A tyrosine flanked by leucine and lysine side chains was the most distinctive residue of the site, a patch of helices and loops on a transglycosylase SLT domain-containing protein from Burkholderiales. The binder was a nanobody, numbered here sequentially along its chain. Every complex was modelled, and every binding outcome is a prediction drawn from those models, not a measurement.

Target sequence: MTRRARSVFRAGALGAMLLLATVTSRAMCFEAAGQRYGVSPLLLRAVARQESNLNPRASHRNADGSTDIGLMQINSSWVPTLARYGVHAHDLWDPCANAMVGAWILASNFRRMGDTAMALGAYNAQDPQKRLAYARQVLRHYARLKAEEEIALGAAAPSLNPTPTPARRR

Starting nanobody: EVQLVESGGGLVQAGGSLRLSCAASGSISSRIDMRWYRQAPGKQRELVASIDILGDTDYVDSVKGRFTISRDNAENTLYLQMNSLKPEDTAVYYCWDQASLTSDEDYWGQGTQVTVSS

Structure prediction before any mutation:
Amino acid sequence: MTRRARSVFRAGALGAMLLLATVTSRAMCFEAAGQRYGVSPLLLRAVARQESNLNPRASHRNADGSTDIGLMQINSSWVPTLARYGVHAHDLWDPCANAMVGAWILASNFRRMGDTAMALGAYNAQDPQKRLAYARQVLRHYARLKAEEEIALGAAAPSLNPTPTPARRR
Amino acid sequence: EVQLVESGGGLVQAGGSLRLSCAASGSISSRIDMRWYRQAPGKQRELVASIDILGDTDYVDSVKGRFTISRDNAENTLYLQMNSLKPEDTAVYYCWDQASLTSDEDYWGQGTQVTVSS
């Protein structure tokens, strides 16, 4: 069953049902952001899950007076830099723009520090132990999202379906 | 695109040891999770061991204490050291790569046969 088949077949014209299916698609642009900046799209989703539970309206005020904004919790200290590229504070409430900025920051960490768990953790913290703790939390989200994706693909290609995700000690 | 090539399989007597290698055509330092699977004739493919980017490992109960997974990022190679081999370890062994920090594509190796004779 596709989402289109379930939602559209009664509006007196079959065309109206297809329009409803497209309206329920909300782009957070993880695929586009990942392709643009060379970061795994599923990793971006895992970061967004960790940062806001995929809530583009999330907001958190830090002790230094800065604010973490939106889907990927972009810190407001980035706003002067982002303004040079035409991205303003109000844009960070848009999930697609927020994901683009988050991917850019994460890609910058990878360029500076290498493609490592430490660079992933640098998204959240400066302290090395906090960086590794953060990376572990994000990678737990990644593992769950990847398993969900494989279950969906396994229904279409069972010969390629791996065994269930290994048990985590957490 | 990444290619994974297994080697080190063969015929060995029970109680013996083998070391499987999985050579990657590119860097493995960013790979989030790498695994060994095995498939015996007439059975489903099963997970044997995994190692993630943080170095955390996991094993199926039947191989704990006998098998050791490791990865060498400088050589871009995943290893499975198999000790105290038993006839029930006979299978085709496959390496698998669960994407990287920069790409979500998974890759499978071609497999290498391990045969343990009594």

At the start, the binder's Ile32 in CDR1 rested on the target's Leu139 and Tyr142, and its Leu54 and Asp56 in CDR2 met Arg136. In CDR3, Leu101 lay against the target's Leu43, Phe110, Asp115 and Thr116, while Asp104 hydrogen-bonded to Ser40. Each candidate was built on the current lead, the best design up to that point. Substitutions always refer to the binder.

## Candidate 1

By the model's reckoning, I32L+T57E+L101F was a far weaker binder than the starting design. Ile32 and Leu101 had both made hydrophobic contacts with the target, whereas Thr57 had no steady partner. The variant could not be placed reliably, so there were no new contacts to explain the loss.

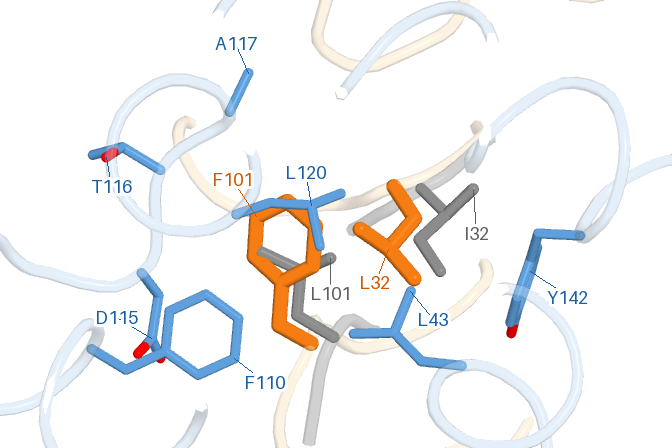
L101F and I32L near the target's Leu43, Phe110 and Tyr142, with old side chains in gray, new ones in orange and target residues in blue. Here and below, any dashes link polar atoms that lie close in one sampled model; the text goes by what most predictions agree on, which may be fewer bonds.

## Candidate 2

I32V+T102L+S103T was predicted to hinder binding. The binder's Thr102 and Ser103 had only brushed the target's loop around Ser40, and Val32 shortened a side chain that touched Tyr142. Again no dependable pose emerged, leaving the cause open.

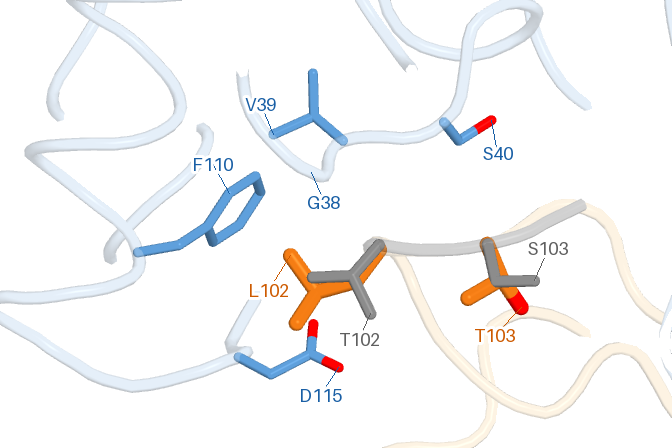
T102L and S103T beside the target's Val39, Ser40, Phe110 and Asp115.

## Candidate 3

With Q98S+T102L+D106T, modelled binding improved, and the variant became the current lead. Where Thr102 had made little contact, Leu102 lay against the target's Phe110 and Asp115 and formed a backbone hydrogen bond with Ser40.

Ser98 and Thr106 largely let go of the target's Lys146, giving up a salt bridge but also removing an acid near its Glu150. As the pose shifted, the binder's Trp96 settled on Lys146, and Asp104 lost hydrogen bonds to that lysine and Tyr142. The added hydrophobic contact plausibly outweighed these losses, though no substitution was tested alone.

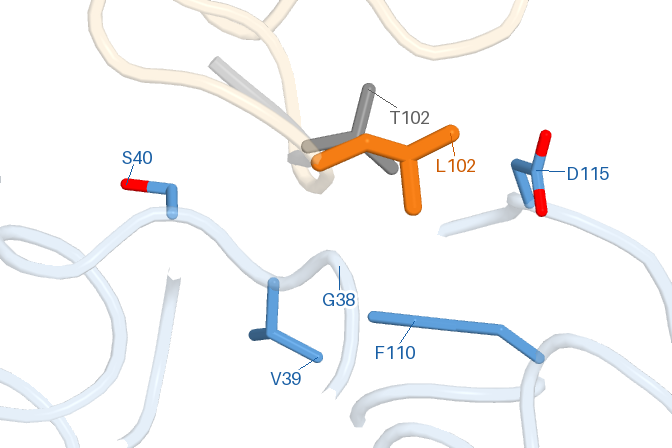
T102L with the target's Ser40, Phe110 and Asp115.

## Candidate 4

A99Y+S103Y+D104Y sharply weakened predicted binding and left no reliable pose. The binder's Asp104 had hydrogen-bonded to the target's Ser40 and the backbone of Leu42. Losing that carboxylate may have mattered, as may crowding three bulky rings into CDR3.

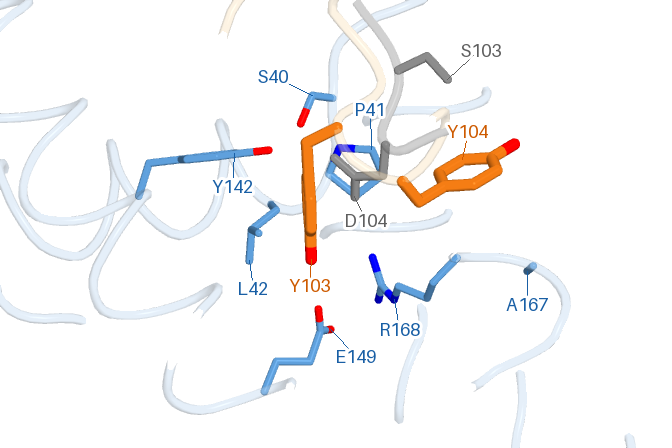
D104Y and S103Y, laid onto the earlier design's pose, near the target's Ser40, Pro41 and Leu42.

## Candidate 5

The predicted outcome for S98V+L101F+T106S was a loss of affinity. The binder's Phe101 kept the leucine's contacts and also reached the target's Ala117 and Leu120. Val98 leaned on Lys146, Ser106 lost its faint contact with that lysine, and the pose moved. The broader packing did not explain the decline.

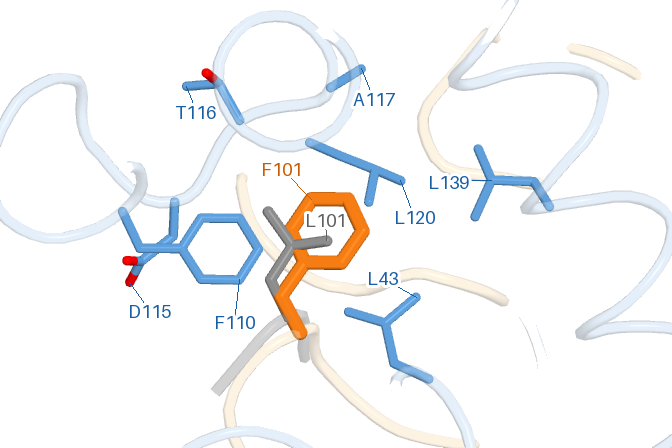
L101F among the target's Leu43, Phe110, Ala117 and Leu120.

## Candidate 6

The model judged A99S+L101F+T106D a weaker binder than the current lead. Yet the binder's Ser99 gained a hydrogen bond to Tyr142, Asp106 restored the salt bridge with Lys146, and Phe101 again reached Leu120. Polar groups must shed water to pair up, so the new bonds may have brought little net benefit, but the contacts alone did not account for the result.

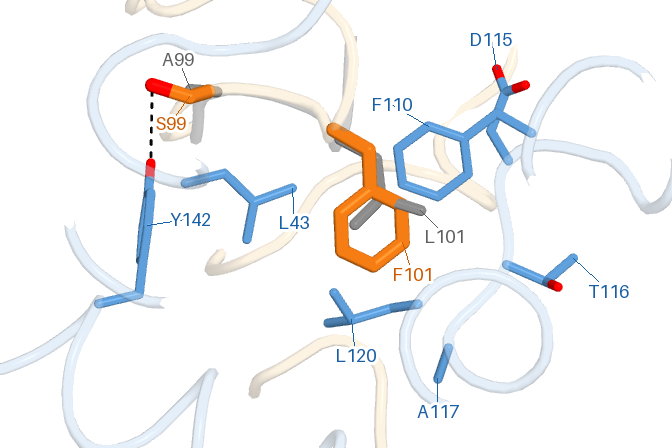
L101F and A99S with the target's Phe110, Leu120 and Tyr142.

## Candidate 7

D33L+D52T+L101F helped predicted binding, and all three substitutions were carried forward. Neither of the binder's aspartates had held a steady contact. Leu33 now lay across the target's Tyr142, Ala143 and Lys146, Thr52 grazed Leu139, and Phe101 extended to Leu120.

A leucine suits a surface made of an aromatic ring, a methyl group and a lysine's hydrocarbon stem. Since L101F had also appeared in three losing candidates, replacing the two acids was the likelier source of the gain.

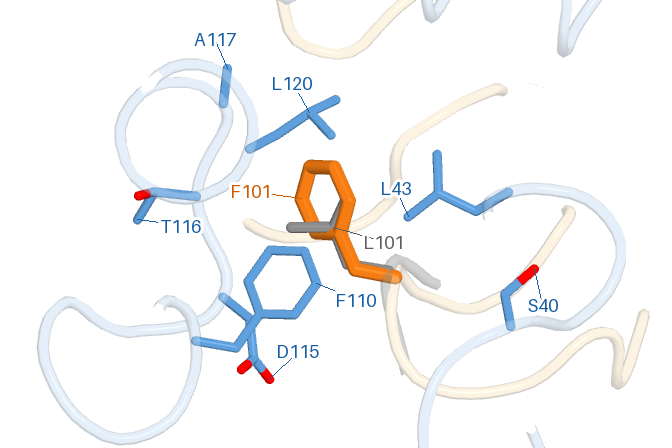
L101F against the target's Leu43, Phe110, Thr116 and Leu120.

## Candidate 8

For L54I+S98N+D104S, computed binding deteriorated. Ile54 kept the leucine's contacts with the target's Arg136 and Leu139 but lost Ala117 and Ala135. Ser104 gave up the aspartate's hydrogen bonds to Ser40 and Leu42. New hydrogen bonds, including one from the binder's Asn98 to Tyr142, apparently did not compensate.

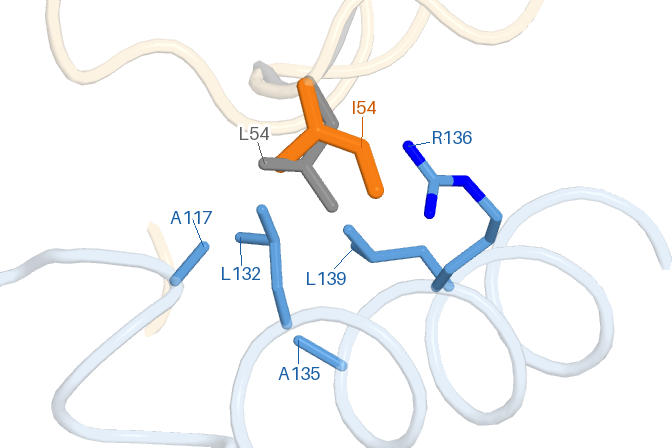
L54I near the target's Ala117, Ala135, Arg136 and Leu139.

## Candidate 9

L33D+L54W+F101L greatly weakened modelled binding, and no trustworthy pose was found. The variant undid two substitutions from candidate 7 and put a large indole where the binder's Leu54 had fitted against the target's Ala117, Ala135, Arg136 and Leu139. Lost packing and crowding were both plausible causes.

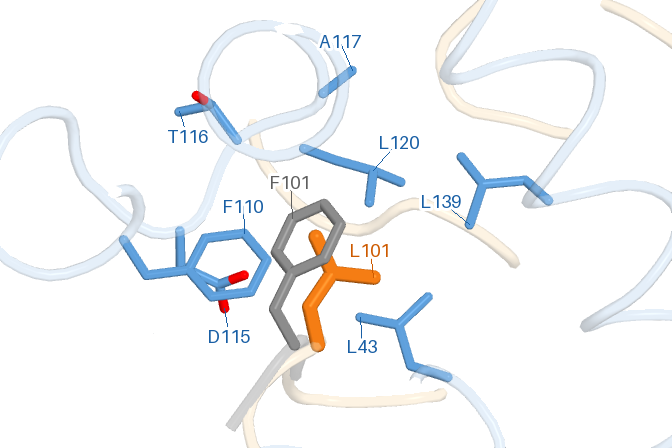
F101L with the target's Leu43, Phe110 and Leu120.

## Candidate 10

For S98N+F101K+Y107W, the prediction was a large loss of affinity. The binder's Lys101 kept the backbone bond to Ser40 but, unlike the phenylalanine, missed Leu43, Asp115 and Leu120. In the shifted pose its neighbour Leu102 also left Phe110 and Asp115. Asn98 bonded to Tyr142, and Trp107 found no steady partner. A charged side chain probably suited this mostly hydrophobic pocket poorly.

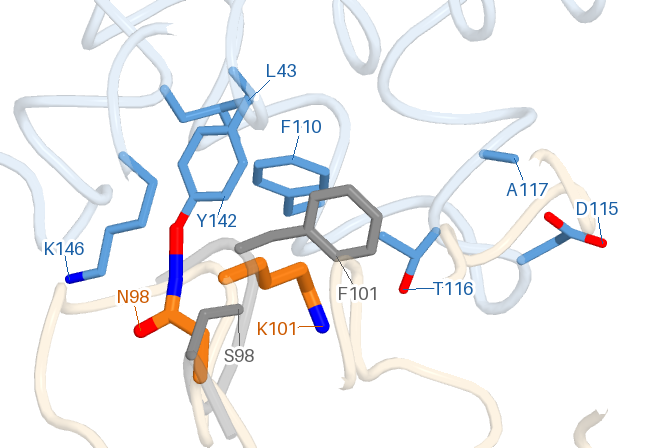
F101K and S98N with the target's Leu43, Phe110 and Tyr142.

## Candidate 11

In the model, S30T+I32M+F101L bound far more weakly than the current lead. The binder's Thr30 merely skimmed Asp115, as serine had, Met32 added a contact with Leu43, and Leu101 fell short of Leu120. The smaller residue at 101 may have contributed, but such modest contact changes did not explain so large a drop.

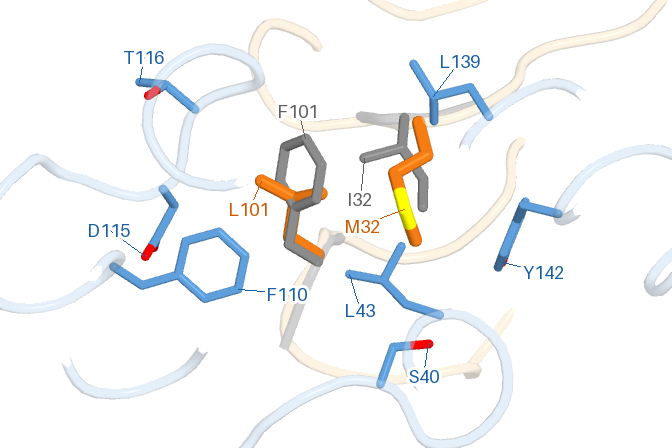
F101L and I32M near the target's Leu43, Phe110, Leu139 and Tyr142.

## Candidate 12

I32V+A99P+S103T was predicted to help binding, and it became the current lead. The substituted residues did little directly: Val32 kept the target's Tyr142 but lost Leu139, Pro99 had no steady contact, and Thr103 only grazed Ser40 and Tyr142.

The pose shifted, however. The binder's Arg35 reached Ala147, and both Ser100 and the backbone of Phe101 hydrogen-bonded to Asp115. Proline restricts the backbone and may have held CDR3 in a useful shape. I32V and S103T had been part of a loss in candidate 2, so their effect may have depended on context.

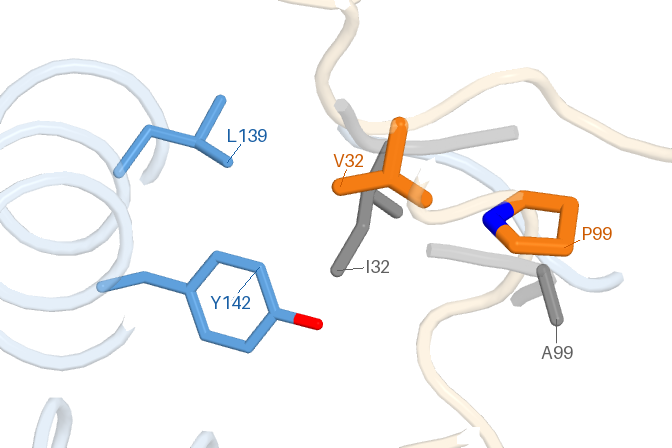
I32V and A99P with the target's Leu139 and Tyr142.

## Candidate 13

With V32I+L102Q+D104S, predicted binding deteriorated sharply. Ile32 touched the target's Tyr142 just as valine had. Gln102 kept Phe110 but lost Asp115 and the backbone bond to Ser40. Ser104 forfeited the aspartate's bonds to Ser40 and Leu42, plus the salt bridge it had by then formed with Lys146. The pose moved, probably because two attachments to the Ser40 region were loosened at once.

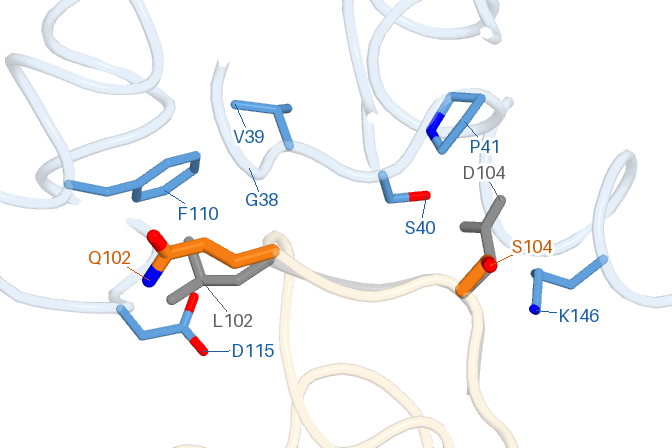
D104S and L102Q beside the target's Ser40, Phe110, Asp115 and Lys146.

## Candidate 14

T52I+D56N+F101W weakened computed binding. Ile52 touched the target's Leu139 as threonine had, while Asn56 replaced the salt bridge to Arg136 with a hydrogen bond. Trp101 kept most of the pocket but lost Leu43, and in the altered pose the binder's Ser30 and Ser100 left Asp115. The lost charge pair or the larger ring could have been responsible.

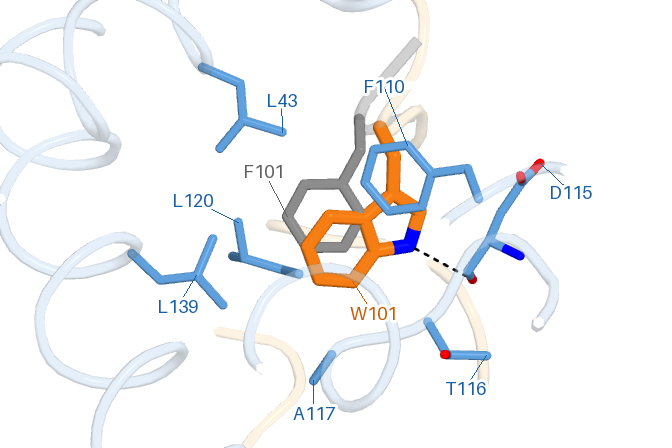
F101W among the target's Leu43, Phe110, Asp115 and Leu120.

## Candidate 15

The modelled outcome for L33G+W96F+T106D was a large loss of affinity. Gly33 abandoned the leucine's contacts with the target's Tyr142, Ala143 and Lys146. Phe96 stayed on Lys146 but lost the tryptophan's packing and hydrogen bond with Glu150. Asp106 paired with Lys146, yet the pose shifted, and that salt bridge apparently could not offset the lost contacts along the helix.

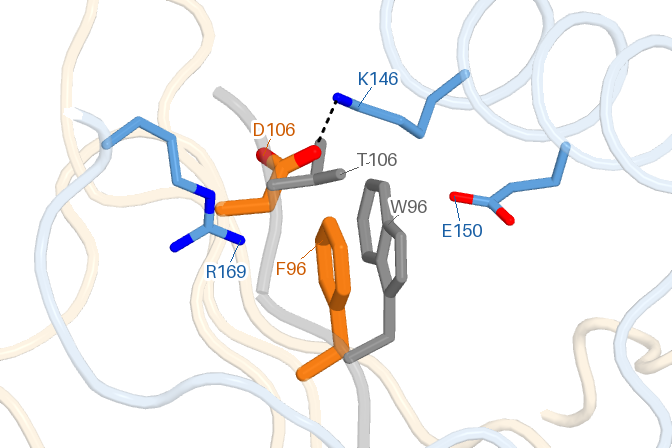
T106D and W96F with the target's Lys146 and Glu150.

## The final design and the site

Candidate 12 was the best design overall, with a confidently modelled interface and far better predicted binding than the start. It carried I32V+D33L+D52T+Q98S+A99P+L101F+T102L+S103T+D106T.

Final nanobody: EVQLVESGGGLVQAGGSLRLSCAASGSISSRVLMRWYRQAPGKQRELVASITILGDTDYVDSVKGRFTISRDNAENTLYLQMNSLKPEDTAVYYCWDSPSFLTDETYWGQGTQVTVSS

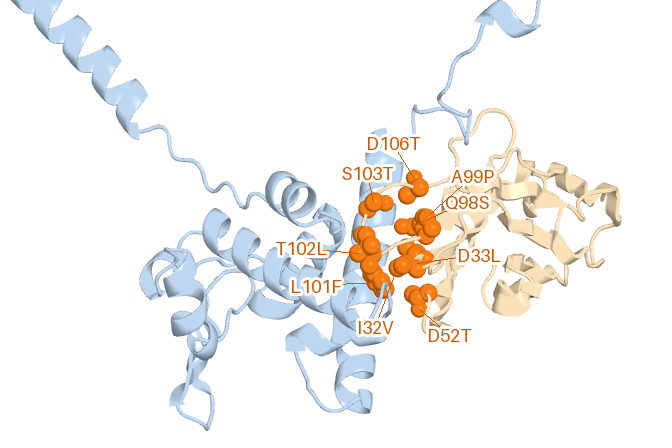
The whole final complex, with the target in pale blue, the binder in pale orange and side chains that differ from the start as orange spheres.

Because substitutions came in threes, these preferences are inferences. The predictions favored hydrophobic side chains on two surfaces. In the target's pocket around Leu43, Phe110 and Leu120, that meant Phe101 with Leu102 beside it, both bonding to Ser40 through the backbone. Along the helix from Arg136 to Glu150, it meant the binder's Leu54, Val32, Leu33 and Trp96.

The favored polar anchors were the binder's Asp104, bonded to Ser40, Leu42 and Lys146, and its Asp56, paired with Arg136. Small residues at 98 and 100 supplied hydrogen bonds to the target's Tyr142 and Asp115, with proline between them.

The predictions argued against lysine or tryptophan at binder position 101, glutamine at 102, aspartate or glycine at 33, and replacing Leu54 or Asp104. They also gave no reason to restore Asp106: its salt bridge to Lys146 formed both times it returned, and both candidates were predicted to bind more weakly.